Design review of a minibinder for a Volvox reticuliferus Fe2OG dioxygenase domain-containing protein

The binder covered an exposed strand of this Volvox protein, the largely hydrophobic patch beside it and the surrounding loops. All structures were computed, and each swap's effect was inferred from the predicted interface rather than measured.

Target sequence: MELLGKDNLQLMSPNILVNIQKKGQKPVCKQGWHTDMGEDEWGTVAIAAIERFTLLIFPGSRHEIMELQRLEQLVTASVIEEADLTAWLAARKFKAMRLVLEPGDLLIMSGDTVHAGDRGVDGCGTLRLHWYITEGVAKDNSTTHLSHYGKELLKCFE

Starting binder, 87 residues: SLFAGPGKVVINVNAPPADLTDDDRENLRQIALFAHVLMRAMDEGRLSPERAWRHLQTLAALSRRFIDGEPPPSEAELQALLREIDR

Computed backbone of the complex, before any changes:
Amino acid sequence: MELLGKDNLQLMSPNILVNIQKKGQKPVCKQGWHTDMGEDEWGTVAIAAIERFTLLIFPGSRHEIMELQRLEQLVTASVIEEADLTAWLAARKFKAMRLVLEPGDLLIMSGDTVHAGDRGVDGCGTLRLHWYITEGVAKDNSTTHLSHYGKELLKCFE
Amino acid sequence: SLFAGPGKVVINVNAPPADLTDDDRENLRQIALFAHVLMRAMDEGRLSPERAWRHLQTLAALSRRFIDGEPPPSEAELQALLREIDR
């Protein structure tokens, strides 16, 4: 009887990512809110910090943030009032986490974790490796962008 | 190797092109070249994790030169750094 190991985990080759600006010039802007994988995908994202950088993360809040996006569409379509959306936002308590990665740190997160890279810091770069860890057949990058209410979500980190 | 496809190099530079000096452009060229050679070596399984870490630190140092407005390495220095990847 042939004994098979469990798992069909596949590593995509790591991406080398760096955000830089000349000292004294405007730092790179905060990323928009996103997940690295789509709703119907299972997988893990690994990020290895070569330089210090900061992520803003909403652990376990993907469903609520996707609901926010749906409600924004309903306001645009005049199905609900903007005041209804504002009331819905005020009733929510999003879990928010500012995660600072130091050189040598490794972050492992689910592909459905809502996050954004923080604004750059003057005089600093953000060199890091990023890759997908998937099960079964490897898929292309499936970054999913969320919510246009970026300022309201950003208030969760004040 | 377990890689399913080639990696990418993404370098985001927050500066208007008109504000870049010739030294800035040469620094960025060297950063991109070193990053691509390093990525290829990692993708092809030619580097231990410790050696990959060391060369990523070199890439960070090259990026530092651009950030700080320093002149680029000489061509001889660049070629020496590139040769170290294959050592």

The binder's strand paired with target Ile16 to Ile20. Its first helix lay over target Ile16 and reached Lys22, while its second ran from target Ile50 to the loop around Gly123. Each mutant was made from, and compared with, the best design so far, called the reference. All swaps were in the binder.

1. Gly7 to His, Asn12 to Ile, Leu28 to Thr and Trp53 to Ser sharply decreased predicted affinity, and no reliable binding mode emerged. Asn12 had hydrogen-bonded to target Asn19, and Trp53 had covered target Ile50, Pro103 and Gly104. Losing either side chain may have mattered more than changing the peripheral Gly7 and Leu28.

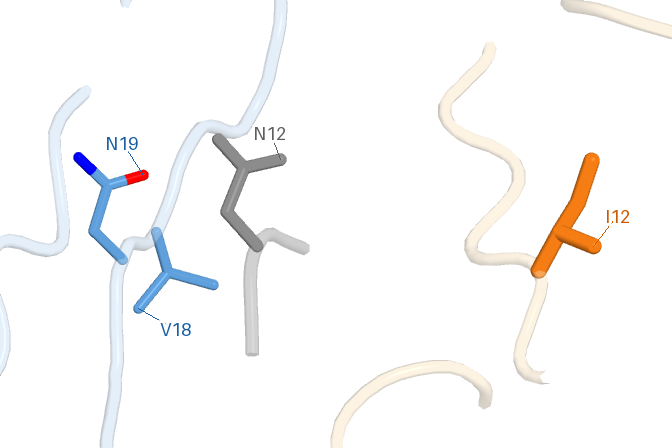
Asn12 to Ile, laid onto the earlier pose, with the old side chain gray, the new one orange and target Val18 and Asn19 blue. Dashes in these pictures mark polar contacts in a single prediction; the text counts only contacts that most of the models share.

2. Phe3 to Asn with Ala60 to Ser increased predicted affinity. On the second helix, Ser60 kept alanine's contact with target Glu51 and added a hydrogen bond, a plausible source of the gain. In the N-terminal loop, residue 3 left the target's Leu11 to Pro14 stretch for Val137, and its neighbors lost backbone bonds. Both swaps entered the reference.

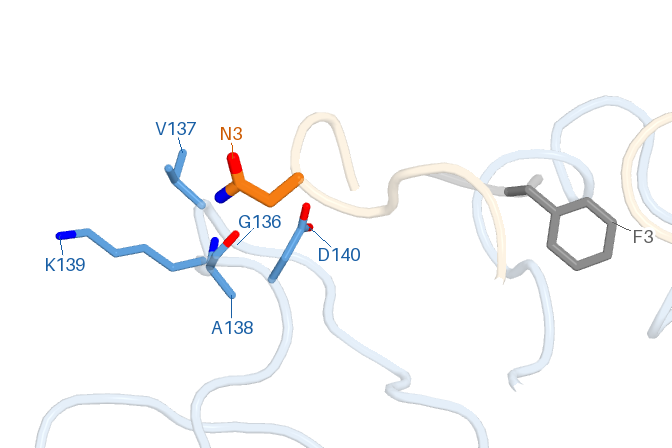
Phe3 to Asn near target Val137, with the old binder laid onto the new pose.

3. Asn12 to Asp with Ile67 to Val was computed to be strongly unfavorable. The binder could not be placed with confidence. Ile67, on the second helix, had rested against target Ile20 and Gly123, and the shorter valine may have filled that site poorly, although it was not tested alone.

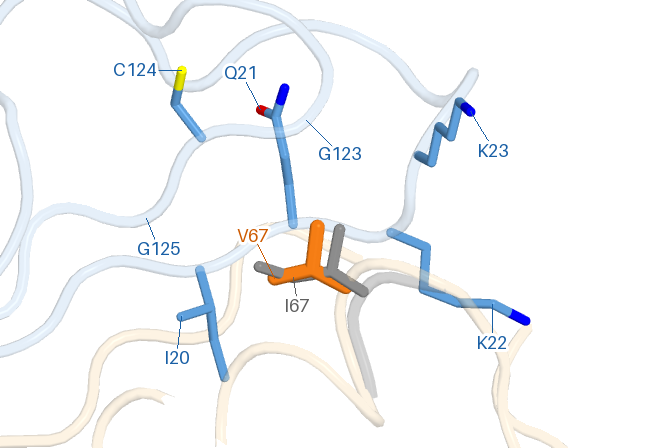
Ile67 to Val among target Ile20, Lys23 and Gly123.

4. With Ser60 to Tyr and Ile67 to Gln, predicted affinity decreased steeply. Tyr60 still touched target Glu51 but lost the hydrogen bond. Gln67 gained bonds to the backbone of target Gln21 and Gly125 while giving up packing against Gly123. The new polar contacts perhaps could not repay the cost of burying an amide.

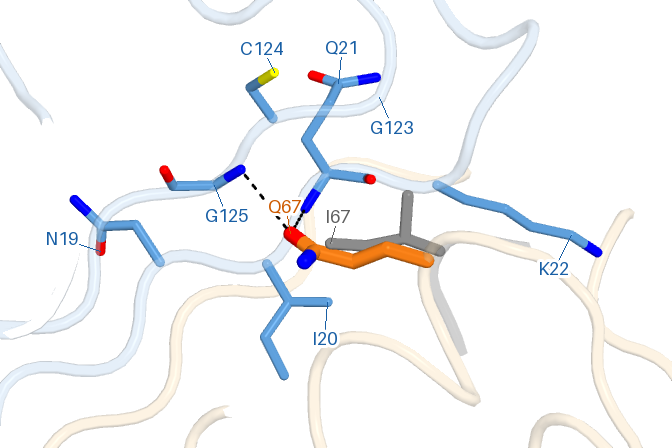
Ile67 to Gln with target Ile20, Gln21 and Gly125.

5. Pro6 to Asp and Trp53 to Gln brought a large decrease in predicted affinity. Loop residue 6 stayed marginal, but Gln53 kept none of tryptophan's contacts with target Ile50, Pro103 and Gly104. The binder shifted, and its Met42 left target Ile16. Loss of the broad aromatic ring was the likelier cause.

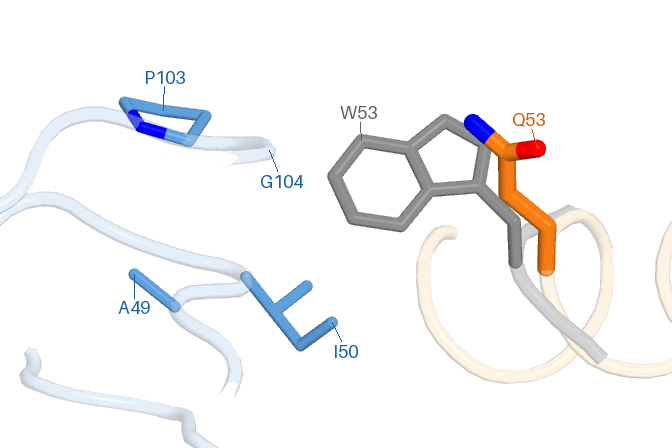
Trp53 to Gln beside target Ile50, Pro103 and Gly104.

6. Ser1 to Met, Lys8 to His, Asn14 to Ile and Asp43 to Tyr were computed to be highly unfavorable, leaving no dependable model of the complex. Just beyond the binder's strand, Asn14 had hydrogen-bonded to the backbone of target Lys26 and Pro27. An isoleucine side chain cannot do this, which may explain part of the loss.

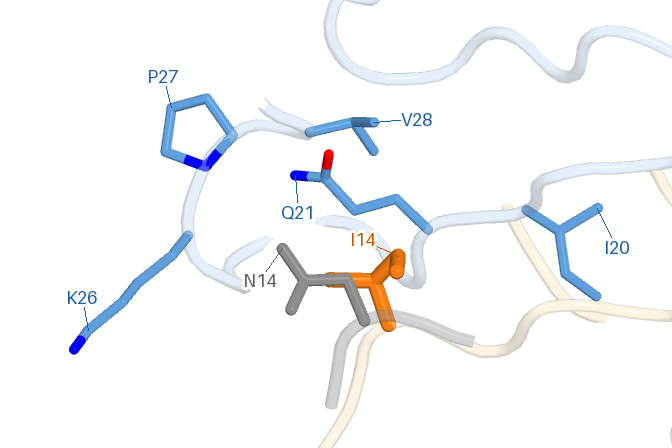
Asn14 to Ile near target Lys26, Pro27 and Val28.

7. After Gly5 to Tyr, Val10 to Ile, Ala15 to Val and Leu20 to Phe, predicted affinity decreased. Ile10 preserved the strand pairing. In the loops, Tyr5 grazed target Asn141, Val15 met target Lys22 and Gln25, and Phe20 made no lasting contact. Binder Asn14 lost its bond to target Pro27, possibly offsetting the added packing.

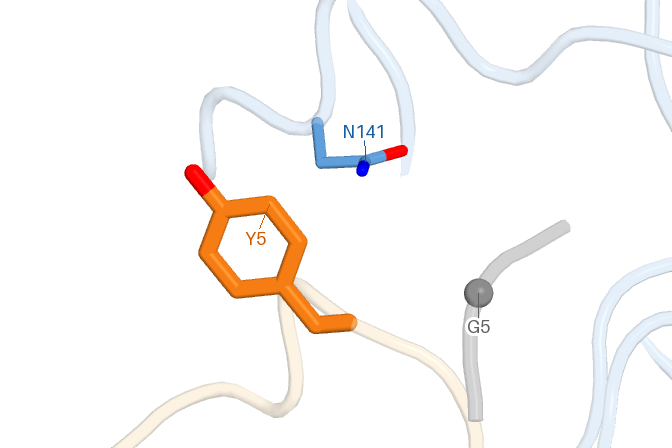
Gly5 to Tyr near target Asn141, with the old binder laid onto the new pose.

8. Ala4 to Gln, Lys8 to Gln, Asn14 to Met and Leu38 to Ala greatly decreased predicted affinity, and the binder's position became uncertain. Methionine, like isoleucine, lacked the amide that had tied Asn14 to target Lys26 and Pro27, though the accompanying swaps could also have contributed.

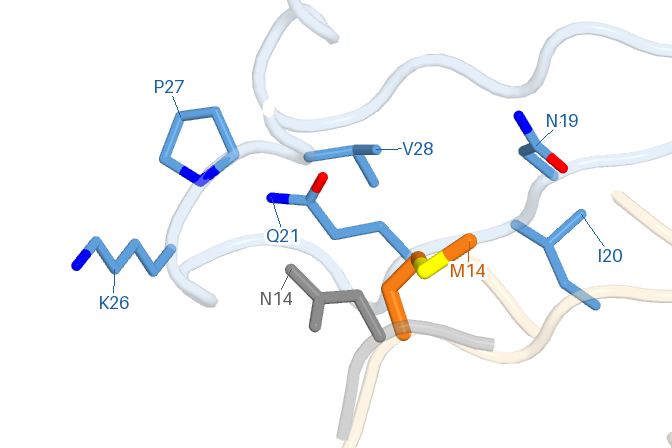
Asn14 to Met beside target Lys26, Pro27 and Val28.

9. Ser1 to Tyr with Leu59 to Tyr was computed to be very unfavorable. Residue 1 had no stable target contact before or after. On the second helix, Tyr59 retained leucine's contact with target Leu127 and also reached target Ile16, so the contacts did not explain the loss.

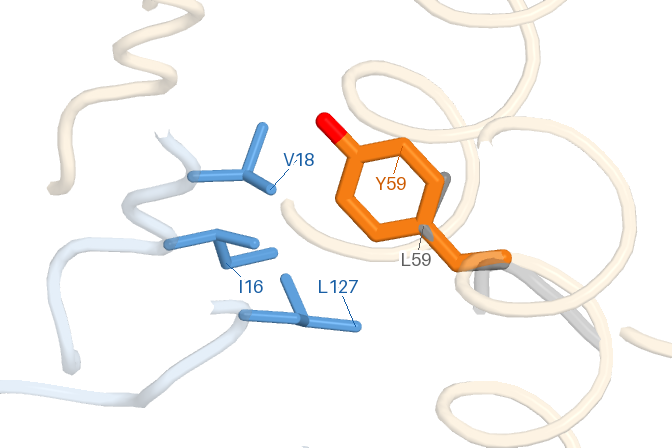
Leu59 to Tyr with target Ile16, Val18 and Leu127.

10. Ala4 to Leu, Asn12 to Ser, Asp19 to Glu and Asp24 to Glu decreased predicted affinity. Ser12 kept the strand pairing but lost the hydrogen bond to target Asn19, and binder Asn14 moved from target Pro27 and Val28 toward Gln21 and Lys22. These changes may have outweighed Leu4's packing against target Met12 and Tyr132 and Glu19's new bonds. Glu24 preserved the salt bridge to target Lys22.

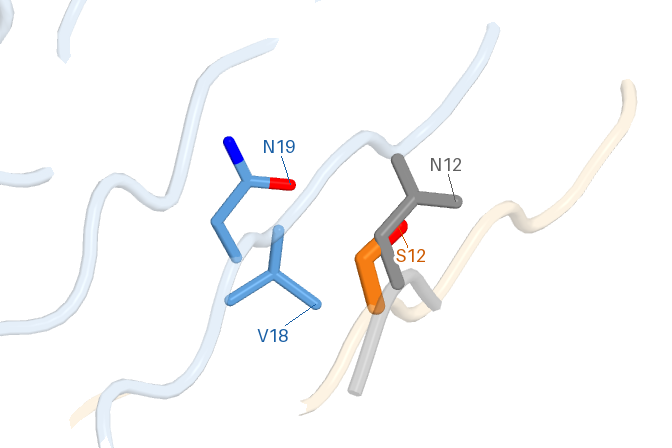
Asn12 to Ser next to target Val18 and Asn19.

11. For Pro6 to Val, Leu38 to Val, Leu59 to Tyr and Arg64 to Trp, the decrease in predicted affinity was large, with no credible docking. Arg64, on the second helix, had bonded to the backbone of target Gly123, where a rigid indole may have fitted poorly. The recurring Tyr59 was also a suspect.

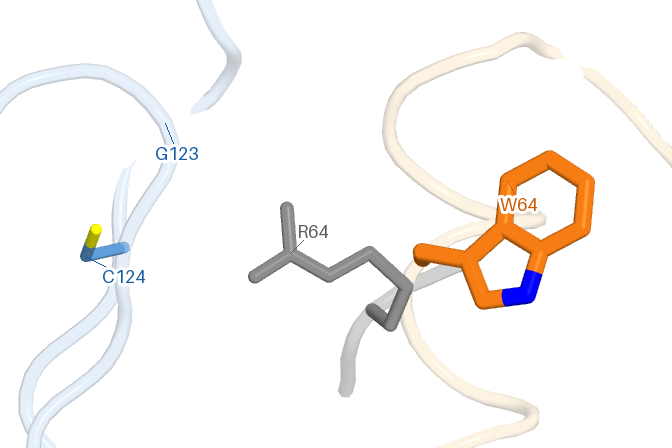
Arg64 to Trp near target Gly123 and Cys124, laid onto the earlier pose.

12. Val13 to Trp, Ala35 to Ile, Met42 to Ile and Arg46 to Val were computed to be strongly unfavorable. Val13 on the strand had lain against target Ile20, while Met42 and, faintly, Ala35 on the first helix had met target Ile16. Added bulk at 13 and 35 might have crowded the paired strands, but the model was too uncertain to show it.

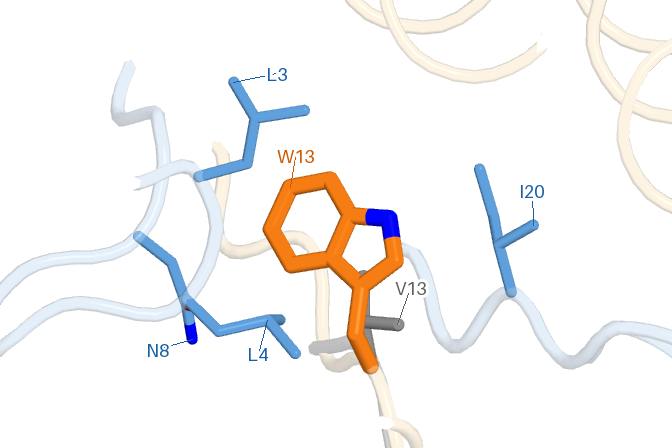
Val13 to Trp with target Leu3, Leu4, Asn8 and Ile20.

13. Trp53 to Tyr and Leu59 to Ala sharply decreased predicted affinity. Tyr53 held target Ile50 but no longer covered Pro103 or Gly104, and Ala59 hardly reached target Leu127. Both swaps shrank the second helix's hydrophobic face, probably leaving this patch underfilled.

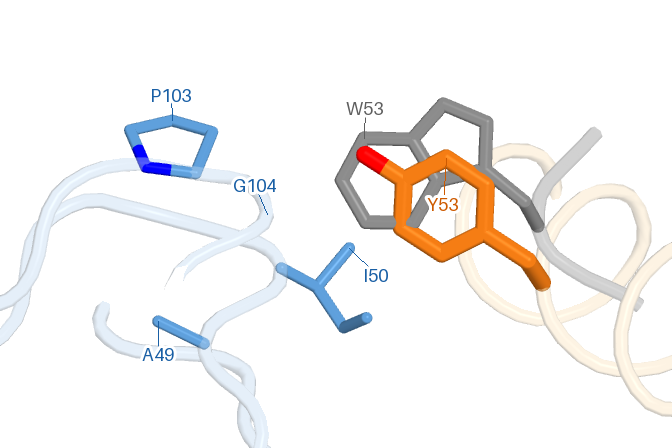
Trp53 to Tyr beside target Ile50, Pro103 and Gly104.

14. Lys8 to Thr, Asn12 to Asp, Met39 to Gln and Arg64 to Gln were computed to be favorable, and all entered the reference. On the first helix, Gln39 stayed against target Ile16 and added bonds to the backbone of target Pro14 and Ile16, a possible source of the gain. Asp12 and Gln64 kept their predecessors' contacts, whereas Thr8 lost its backbone bonds. The binder shifted, bringing Met42 onto target Leu129 and Leu56 onto target Ile16. Tolerance of Asp12 here pointed toward Val67 as the problem in mutant 3.

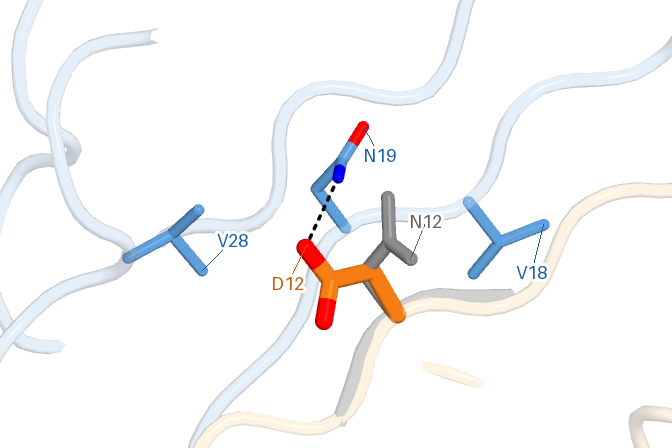
Asn12 to Asp with target Val18, Asn19 and Val28.

15. Ala4 to Tyr, Gly5 to Leu, Ser60 to Trp and Ile67 to Tyr greatly decreased predicted affinity, and no trustworthy pose remained. Ser60 had bonded to target Glu51, and Ile67 had nestled among target Ile20, Lys23, Gly123 and Cys124. Aromatic rings may have been too large for these sites.

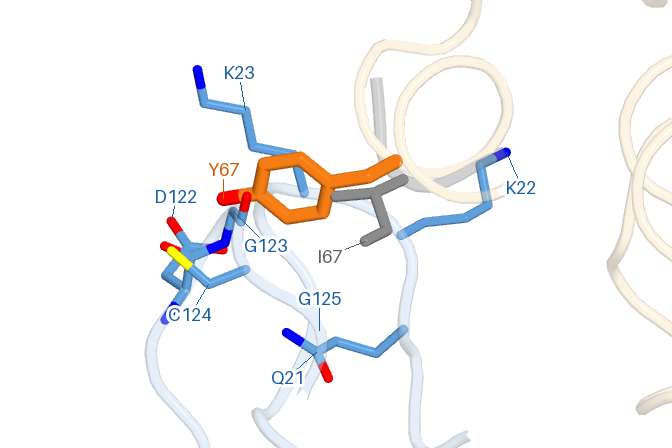
Ile67 to Tyr near target Lys23, Gly123 and Cys124, laid onto the earlier pose.

16. Ala4 to Phe, Asp12 to Ile, Asp24 to Pro and Leu28 to Asp were computed to be highly unfavorable, with the binding mode unresolved. The swaps removed the side chains that had hydrogen-bonded to target Asn19 and formed a salt bridge with target Lys22. Proline could also have disturbed the first helix, and Asp28 put a charge near hydrophobic target Ile20.

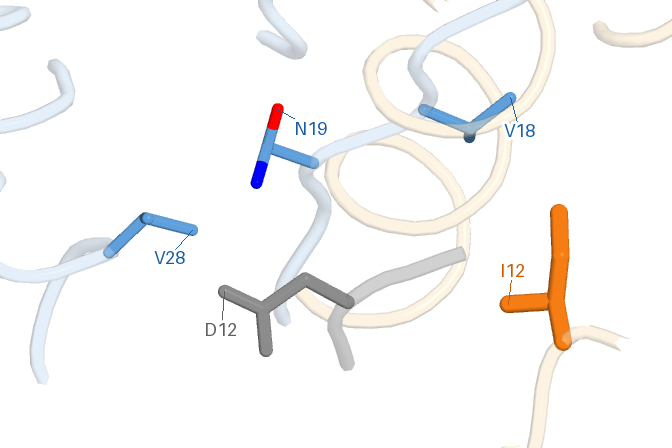
Asp12 to Ile near target Val18, Asn19 and Val28, laid onto the earlier pose.

17. With Ala35 to Phe and Asp43 to Tyr, predicted affinity decreased steeply and the binder had no reliable placement. Both first-helix residues had only brushed the target, at its Ile16 and its Ser13 and Pro14 respectively. Lost contacts therefore explained little, and the rings may simply have lacked room.

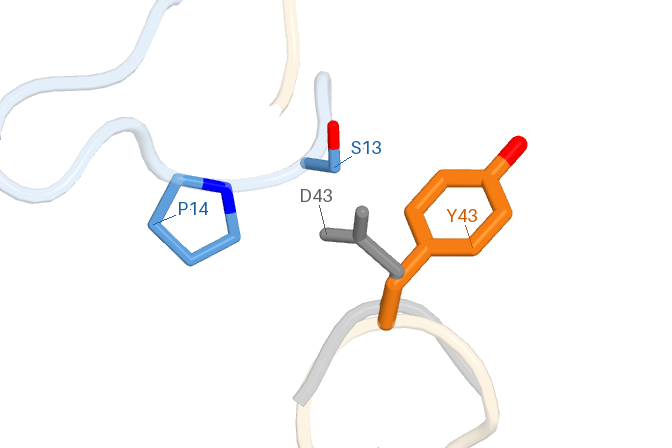
Asp43 to Tyr beside target Ser13 and Pro14.

18. Val13 to Tyr, Leu56 to Arg, Phe66 to Ala and Ile67 to Ser caused a large decrease in predicted affinity and left the complex poorly defined. Val13, Phe66 and Ile67 had surrounded target Ile20, while Leu56 had touched target Ile16, Ile50 and Leu129. The swaps probably dismantled the first hydrophobic cluster and put a charge into the second.

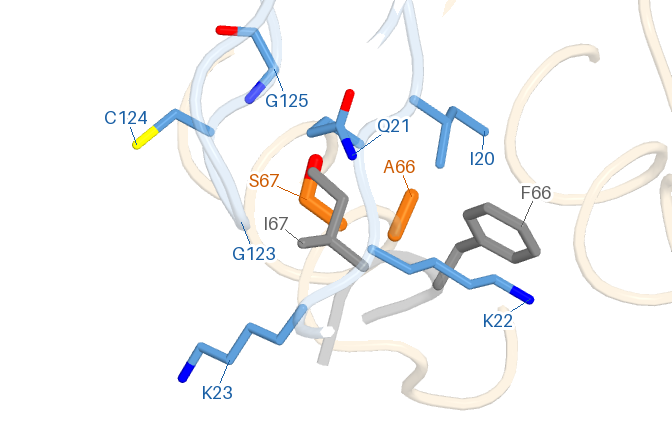
Ile67 to Ser and Phe66 to Ala with target Ile20, Gln21, Lys22 and Lys23.

The best design was mutant 14, with a predicted affinity far above that of the start. It carried Phe3 to Asn, Lys8 to Thr, Asn12 to Asp, Met39 to Gln, Ala60 to Ser and Arg64 to Gln.

Final binder: SLNAGPGTVVIDVNAPPADLTDDDRENLRQIALFAHVLQRAMDEGRLSPERAWRHLQTLSALSQRFIDGEPPPSEAELQALLREIDR

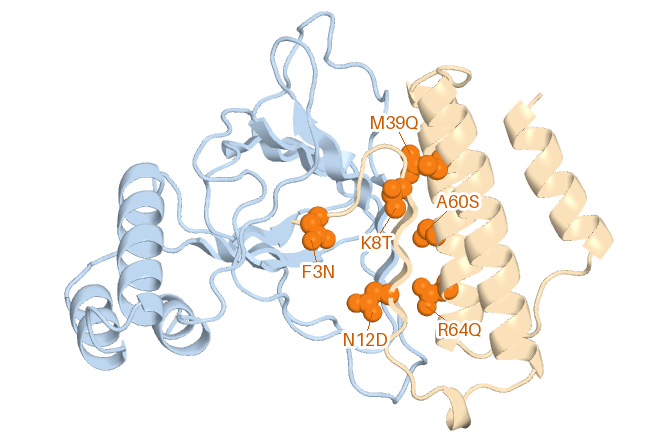
The final complex, with the target pale blue, the binder pale orange and the side chains that differ from the start as orange spheres.

Because no swap was tested alone, preferences at single positions remained inferences. The predictions favored a binder whose residues 10 to 14 paired with the backbone of target Ile16 to Ile20, with Asn or Asp at 12 bonding to target Asn19 and Asn14 holding the adjoining target loop. They also favored closely fitted hydrophobic side chains: Trp53 over target Ile50 and Pro103, Met42 and Leu56 against target Ile16 and Leu129, Leu59 on target Leu127, and Val13, Phe66 and Ile67 around target Ile20.

Polar groups suited sites with a ready partner: Gln39 and Gln64 at the target backbone, Ser60 at target Glu51, and an acid at 24 beside target Lys22. The predictions argued against nonpolar residues at binder positions 12 and 14, smaller side chains at 53, 59 and 67, and aromatic replacements at 13, 35, 43, 59, 60, 64 and 67.